Nanobody mutations and predicted binding to holo-[acyl-carrier-protein] synthase

The most distinctive residue of this site was a serine in a short loop between two helices, where the nanobody's CDR1 and CDR2 converged. It belonged to the target, holo-[acyl-carrier-protein] synthase from Bacilli. Every structure and change in binding described here was computed, and none was measured.

Target sequence: MIYGIGVDVTDLARIQAAQEKNSGFAVKILTPTELANYQQLDGRRAVEYLSGRFSAKESYSKAFGTGLGKVALQDVEILNNELGKPILTKHPFSGQAFVSISHSETLVFTEVILEKEGPERDDR

Starting nanobody: QVQLVESGGGMVQPGGSLRLSCAASGFTISVLQMSWVRRAPGKGPEWVSVIAGEEGVISYADSVEGRFTISRDNAKNTLYLQMNSLKPEDTALYYCARTRYFGGKRTIYWGQGTQVTVSS

This is the structural model for those sequences.
């Protein structure tokens, strides 16, 4: 059973500007493992990575339904598997979570789907 | 001219403590991303900790979380790493690094490093 769906569209230039204005921006958003990976990137690839993680965490928060009380950014982690596919490797939801990240020239698009395991679990 | 000078390394037994310092000159550390990175013998660089922005947002690698504390003294333009509960696997050359992002590009300046050796 689908618990929630969240989508987000984020401008790459906005994220680039935010990081350039405050060097703490990426450190607030990224988990330690994500940050280590980010620090090995440069140029457009770095901006895409940071923007993708930011947007995916926004989508996660929307899917979780915590509108005014956001999910902590450090409690959500997206890493690439061996095939390069983004996977939610850390998150507070007790069921399954799925993420998709795609880009255009200027935008990043993300979607998160949260799915409850088993039919007997119905918290709401 | 940007300069970073690390100090405070040495030999210590497991469970011991050391405090590393990184004196910066030629720039102000308070708004930049400042990091500690270590290189163990025969291994590649491993990021240890970062402090960034005016607010001093901090992150640690999982391997050192709860044992190491990064800090800065903006008046002295100096970065610190307090290392407690040291383990043999913490043996490495420790570098201070400054990272700057501008025009979507990342530039990193490194110090010369200070050696930490933890052995029983």

Numbering runs sequentially along each chain and follows no antibody scheme. Each step was made on the best design so far, the parent, and judged against it.

Step 1 was I58A in CDR2, and the binder was predicted to bind far worse. The isoleucine had only grazed target V27, yet the alanine variant could not be placed reliably on the target. So light a contact hardly explained the loss; I58 may have supported the shape of CDR2.

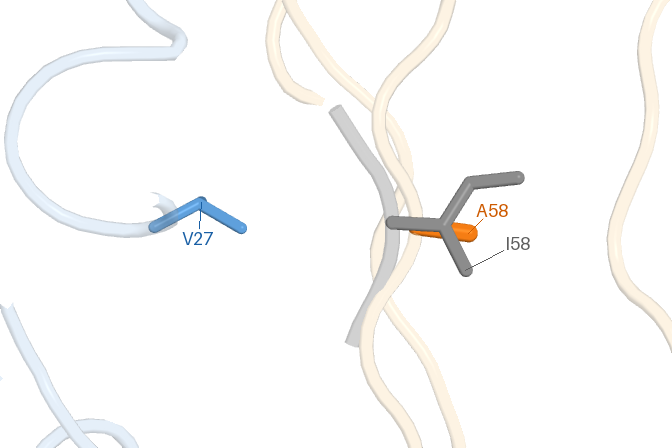
I58A overlaid on the parent's pose near target V27, with the old side chain gray, the new one orange and the target blue. Throughout, dashed lines are the polar contacts of just the one model drawn; the text counts only contacts that most of the models share.

Once Q33A was in CDR1, expected affinity was much lower. The glutamine had lightly touched target Q19, S23 and Q39, and without it no dependable binding mode emerged. It probably filled a space between those residues that alanine was too short to occupy.

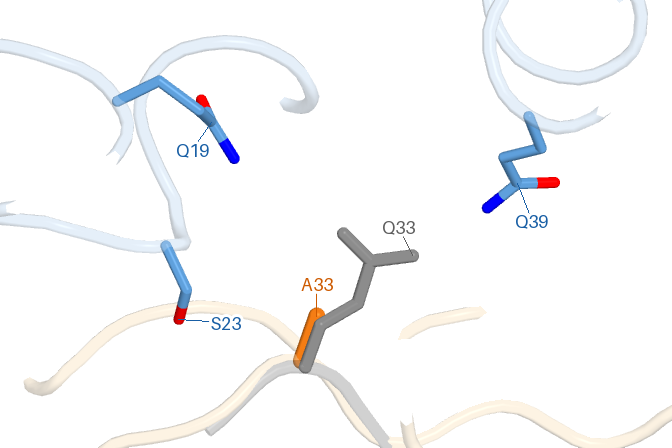
Q33A overlaid on the parent's pose, with target Q19, S23 and Q39.

For this binder, L32D in CDR1 greatly helped predicted binding, and the variant became the parent. Leucine and aspartate both just brushed target S23, so the local contact did not explain the gain. Elsewhere, binder E55 now lay against target K28, its salt-bridge partner. Replacing a hydrophobic side chain with a small acidic one may have settled the loops or improved the electrostatics.

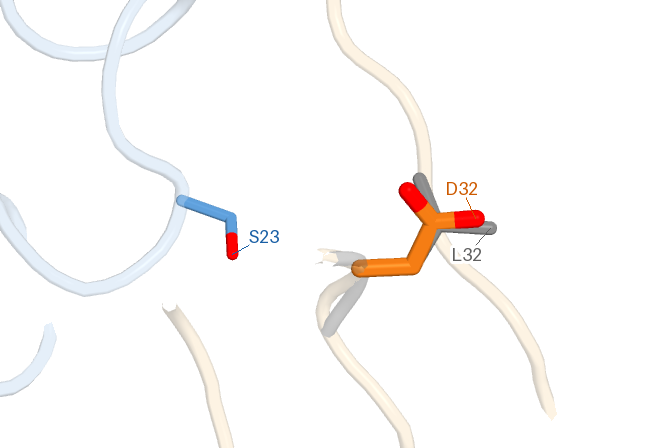
L32D beside target S23.

In step 4, T28S/K105R appeared to boost computed binding, and both mutations were carried forward. Binder position 28 in CDR1 had no lasting target contact before or after, while lysine and arginine at 105 in CDR3 each skimmed target D42. The contacts offered no explanation, and neither mutation could be credited alone.

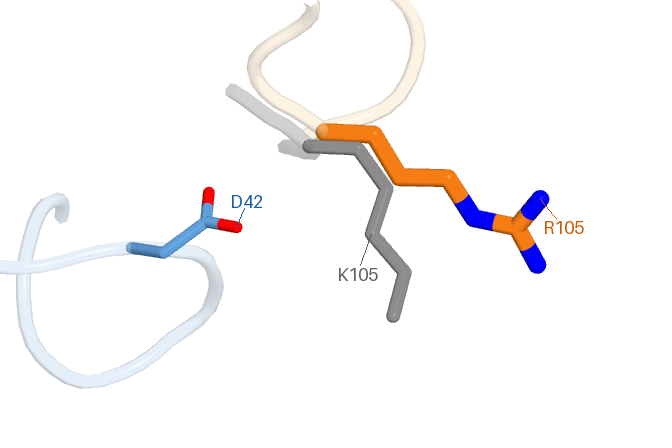
K105R beside target D42.

With Y101F/R106T in CDR3, modelled binding weakened sharply. In the parent, Y101 had rested against target Q19 and Y38, while R106 hydrogen-bonded to the backbone of target Q39 and L41 and used its own backbone to bond to target D42. The double mutant had no trustworthy placement. Threonine lacks arginine's reach, but this step alone could not separate the two mutations.

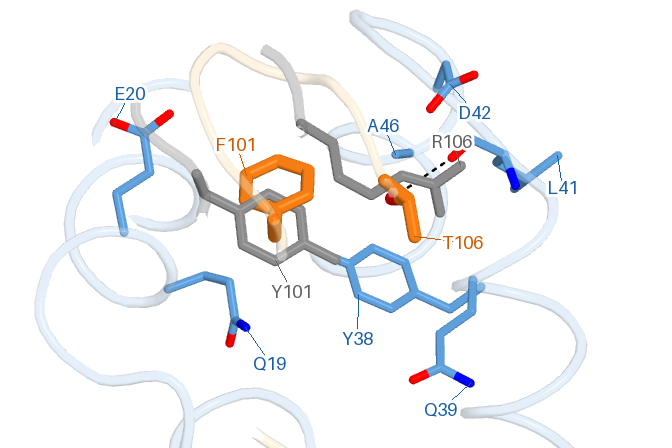
Y101F/R106T with target Q19, E20, Y38, Q39, L41, D42 and A46.

Compared with the parent, the G53Q variant ranked far lower for predicted binding. The backbone of this CDR2 glycine had hydrogen-bonded to target S23, and with glutamine the complex became uncertain. Such a close approach probably left little room for a side chain.

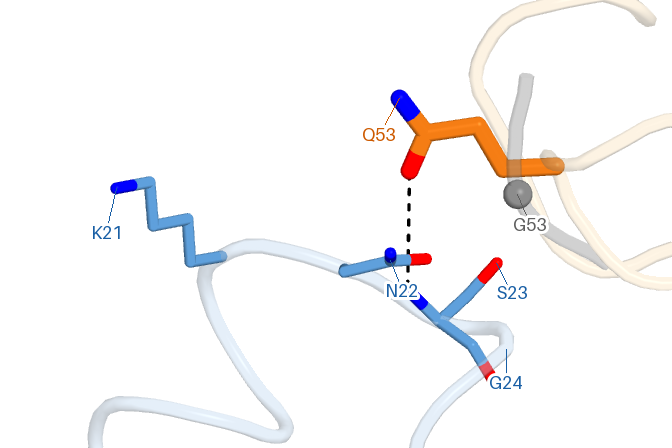
G53Q with target K21, N22, S23 and G24.

When Y101F/G103Y was made in CDR3, the binder was predicted to bind about equally well, so the parent stayed. F101 still sat against target Q19 and Y38, and Y103 kept the backbone hydrogen bond to target E20. Unless the two mutations offset each other, the hydroxyl at 101 was dispensable, which pointed to R106T as the likely problem in step 5.

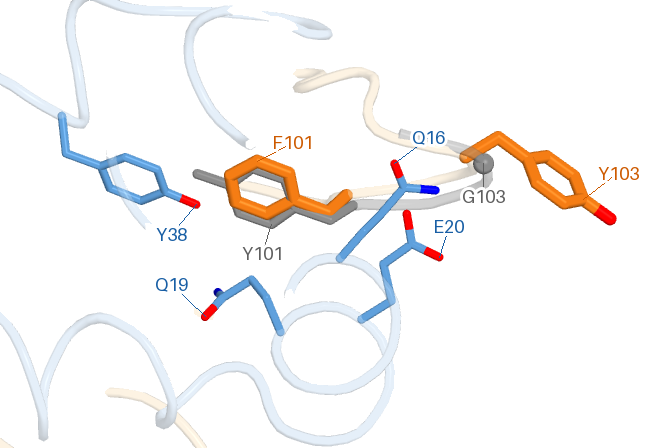
Y101F/G103Y with target Q16, Q19, E20 and Y38.

Once A52L was in CDR2, computed affinity was far lower. The alanine's methyl group had nestled against target S23, whereas the leucine variant found no convincing fit. The bulkier side chain presumably held CDR2 away from the target's loop.

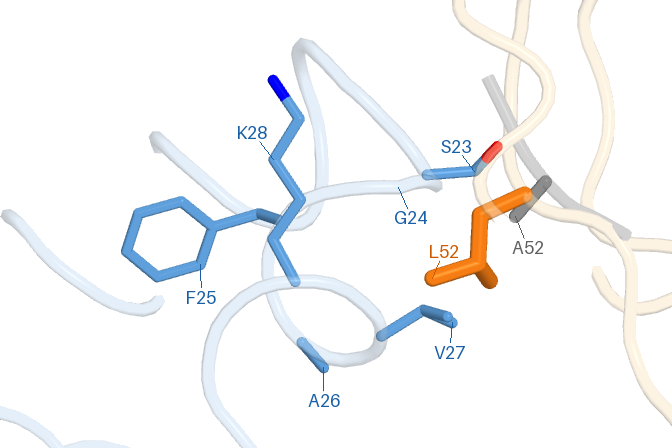
A52L overlaid on the parent's pose, with target S23, G24, F25, A26, V27 and K28.

G56D, also in CDR2, was essentially neutral for predicted binding and was not kept. Neither glycine nor aspartate made a persistent target contact, which likely explained why this position could take both a side chain and a charge.

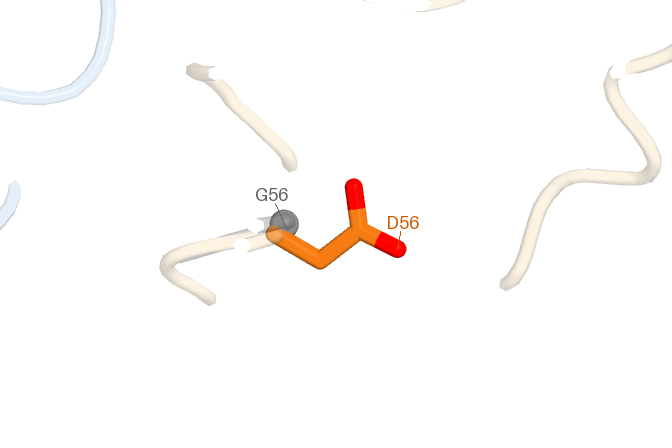
G56D, with no target residue near enough to draw.

In step 10, R106D appeared to compromise modelled binding severely. The arginine's hydrogen bonds to target Q39, L41 and D42 gave way to a complex with no well-defined arrangement. Aspartate is short and cannot donate side-chain hydrogen bonds to backbone carbonyls, and it may also have been repelled by target D42.

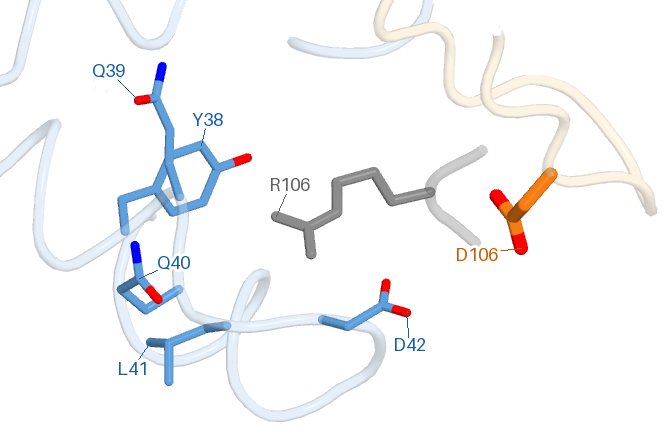
R106D overlaid on the parent's pose, with target Y38, Q39, Q40, L41 and D42.

With D32K in CDR1, predicted binding fell steeply. Lysine made the same glancing contact with target S23 as aspartate, so again the contacts gave no answer. Since aspartate far outranked both leucine and lysine, the position seemed to prefer a negative charge, a compact polar side chain, or both.

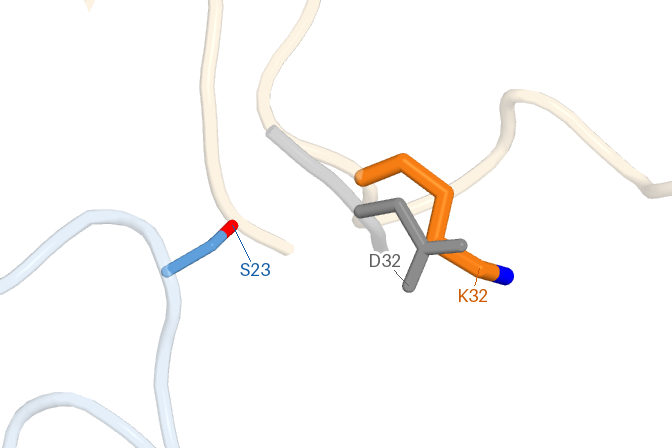
D32K beside target S23.

Set against the parent, the Y101N variant ranked much lower for expected binding. Asparagine kept the contact with target Q19 but lost the one with target Y38. Phenylalanine had preserved both, suggesting that an aromatic ring was what let this CDR3 position span the two helices.

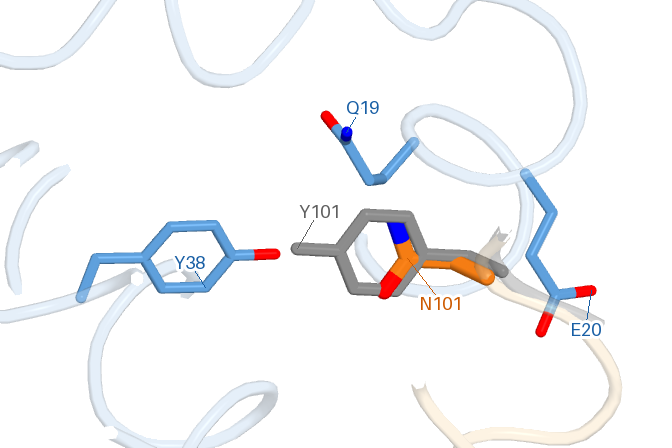
Y101N with target Q19, E20 and Y38.

When V31N/E55K was made, the binder was predicted to bind worse. In CDR1, N31 retained valine's backbone hydrogen bond to target S23. In CDR2, E55 had leaned on target K28 and formed a salt bridge with it, whereas K55 held no stable contact. Putting like charges together was the likelier cause, although E55K was not tried alone.

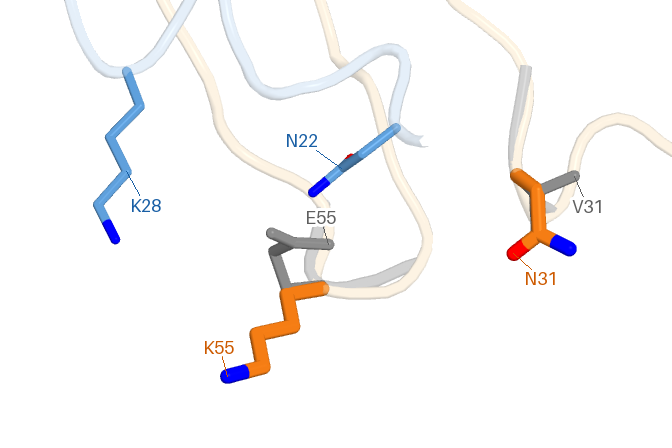
V31N/E55K with target N22 and K28.

Once V31D was in the sequence, expected affinity was about unchanged, and the parent was retained. The hydrogen bond to target S23 came from the binder's backbone and survived the swap. That tolerance added to the suspicion that E55K had caused the previous loss.

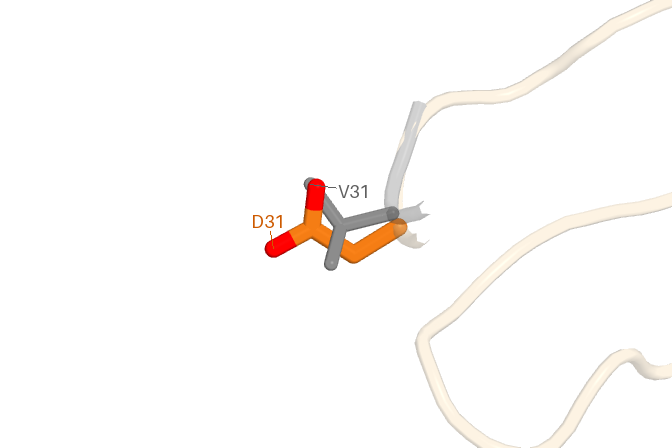
V31D, with no target residue close enough to show.

For this binder, R106K helped predicted binding and was carried forward. Lysine preserved the hydrogen bonds to the backbone of target Q39 and L41, kept its own backbone bond to target D42, and also settled against D42. Like arginine, and unlike threonine or aspartate, it offered a long, positively charged donor, and its slimmer tip may have fitted more snugly.

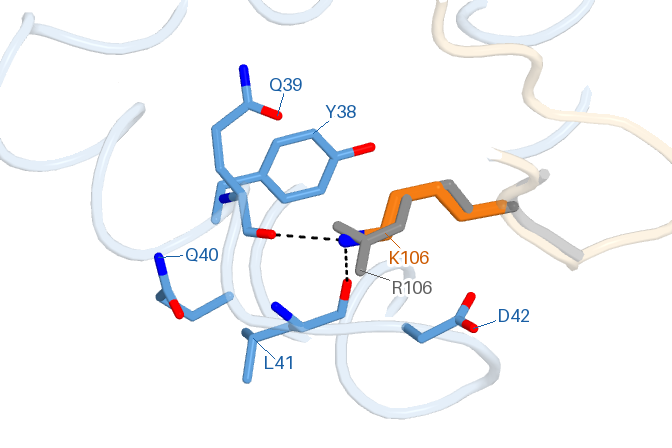
R106K with target Y38, Q39, Q40, L41 and D42.

In step 16, F102Y in CDR3 appeared neutral for computed binding and was not adopted. Both rings made only marginal contact with target E20, so the added hydroxyl apparently found nothing useful to do.

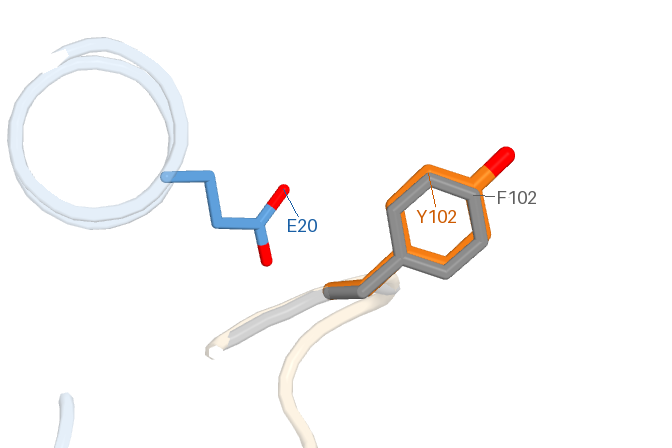
F102Y beside target E20.

With G53L in CDR2, predicted binding weakened drastically. Where glycine had made a backbone hydrogen bond to target S23, leucine left the binder without a reliable orientation. Polar glutamine and hydrophobic leucine had fared alike, implying that the position depended on glycine's small size or backbone freedom.

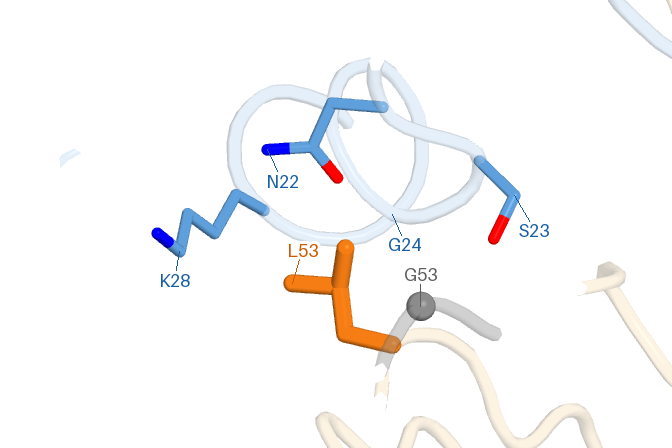
G53L with target N22, S23, G24 and K28.

The best design overall came from step 15 and carried T28S/L32D/K105R/R106K. It was predicted to bind far better than the start, with a confidently modelled interface.

Final nanobody: QVQLVESGGGMVQPGGSLRLSCAASGFSISVDQMSWVRRAPGKGPEWVSVIAGEEGVISYADSVEGRFTISRDNAKNTLYLQMNSLKPEDTALYYCARTRYFGGRKTIYWGQGTQVTVSS

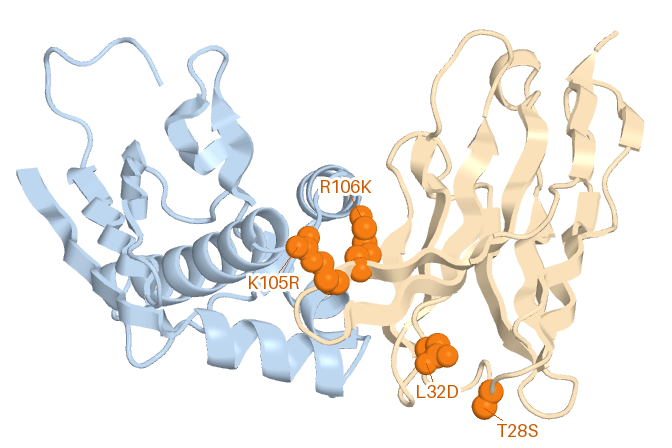
The whole final complex, with the target pale blue, the binder pale orange and the side chains that differ from the start as orange spheres.

Taken together, the predictions favored a binder that fitted closely around target S23, with backbone hydrogen bonds from binder V31, Q33 and G53, a small alanine at 52 and an aspartate at 32. Along the adjoining helices, binder W47 covered target P32, L35, A36 and Q39, and binder V50 and V57 met target V27, though these hydrophobic positions were never varied. An acidic residue at binder 55 appeared to suit target K28. In CDR3, the predictions favored an aromatic ring at 101 against target Q19 and Y38, backbone bonds from 103 and 104 to target E20, and a long cationic donor at 106, preferably lysine, for target Q39, L41 and D42.

Binder positions 31, 56, 102 and 103 seemed tolerant of change. The predictions argued against bulk at binder 52 or 53, lysine at 32 and probably at 55, losing the ring at 101, and a short or acidic side chain at 106. They also argued against trimming binder Q33 or I58 to alanine, however light their starting contacts looked.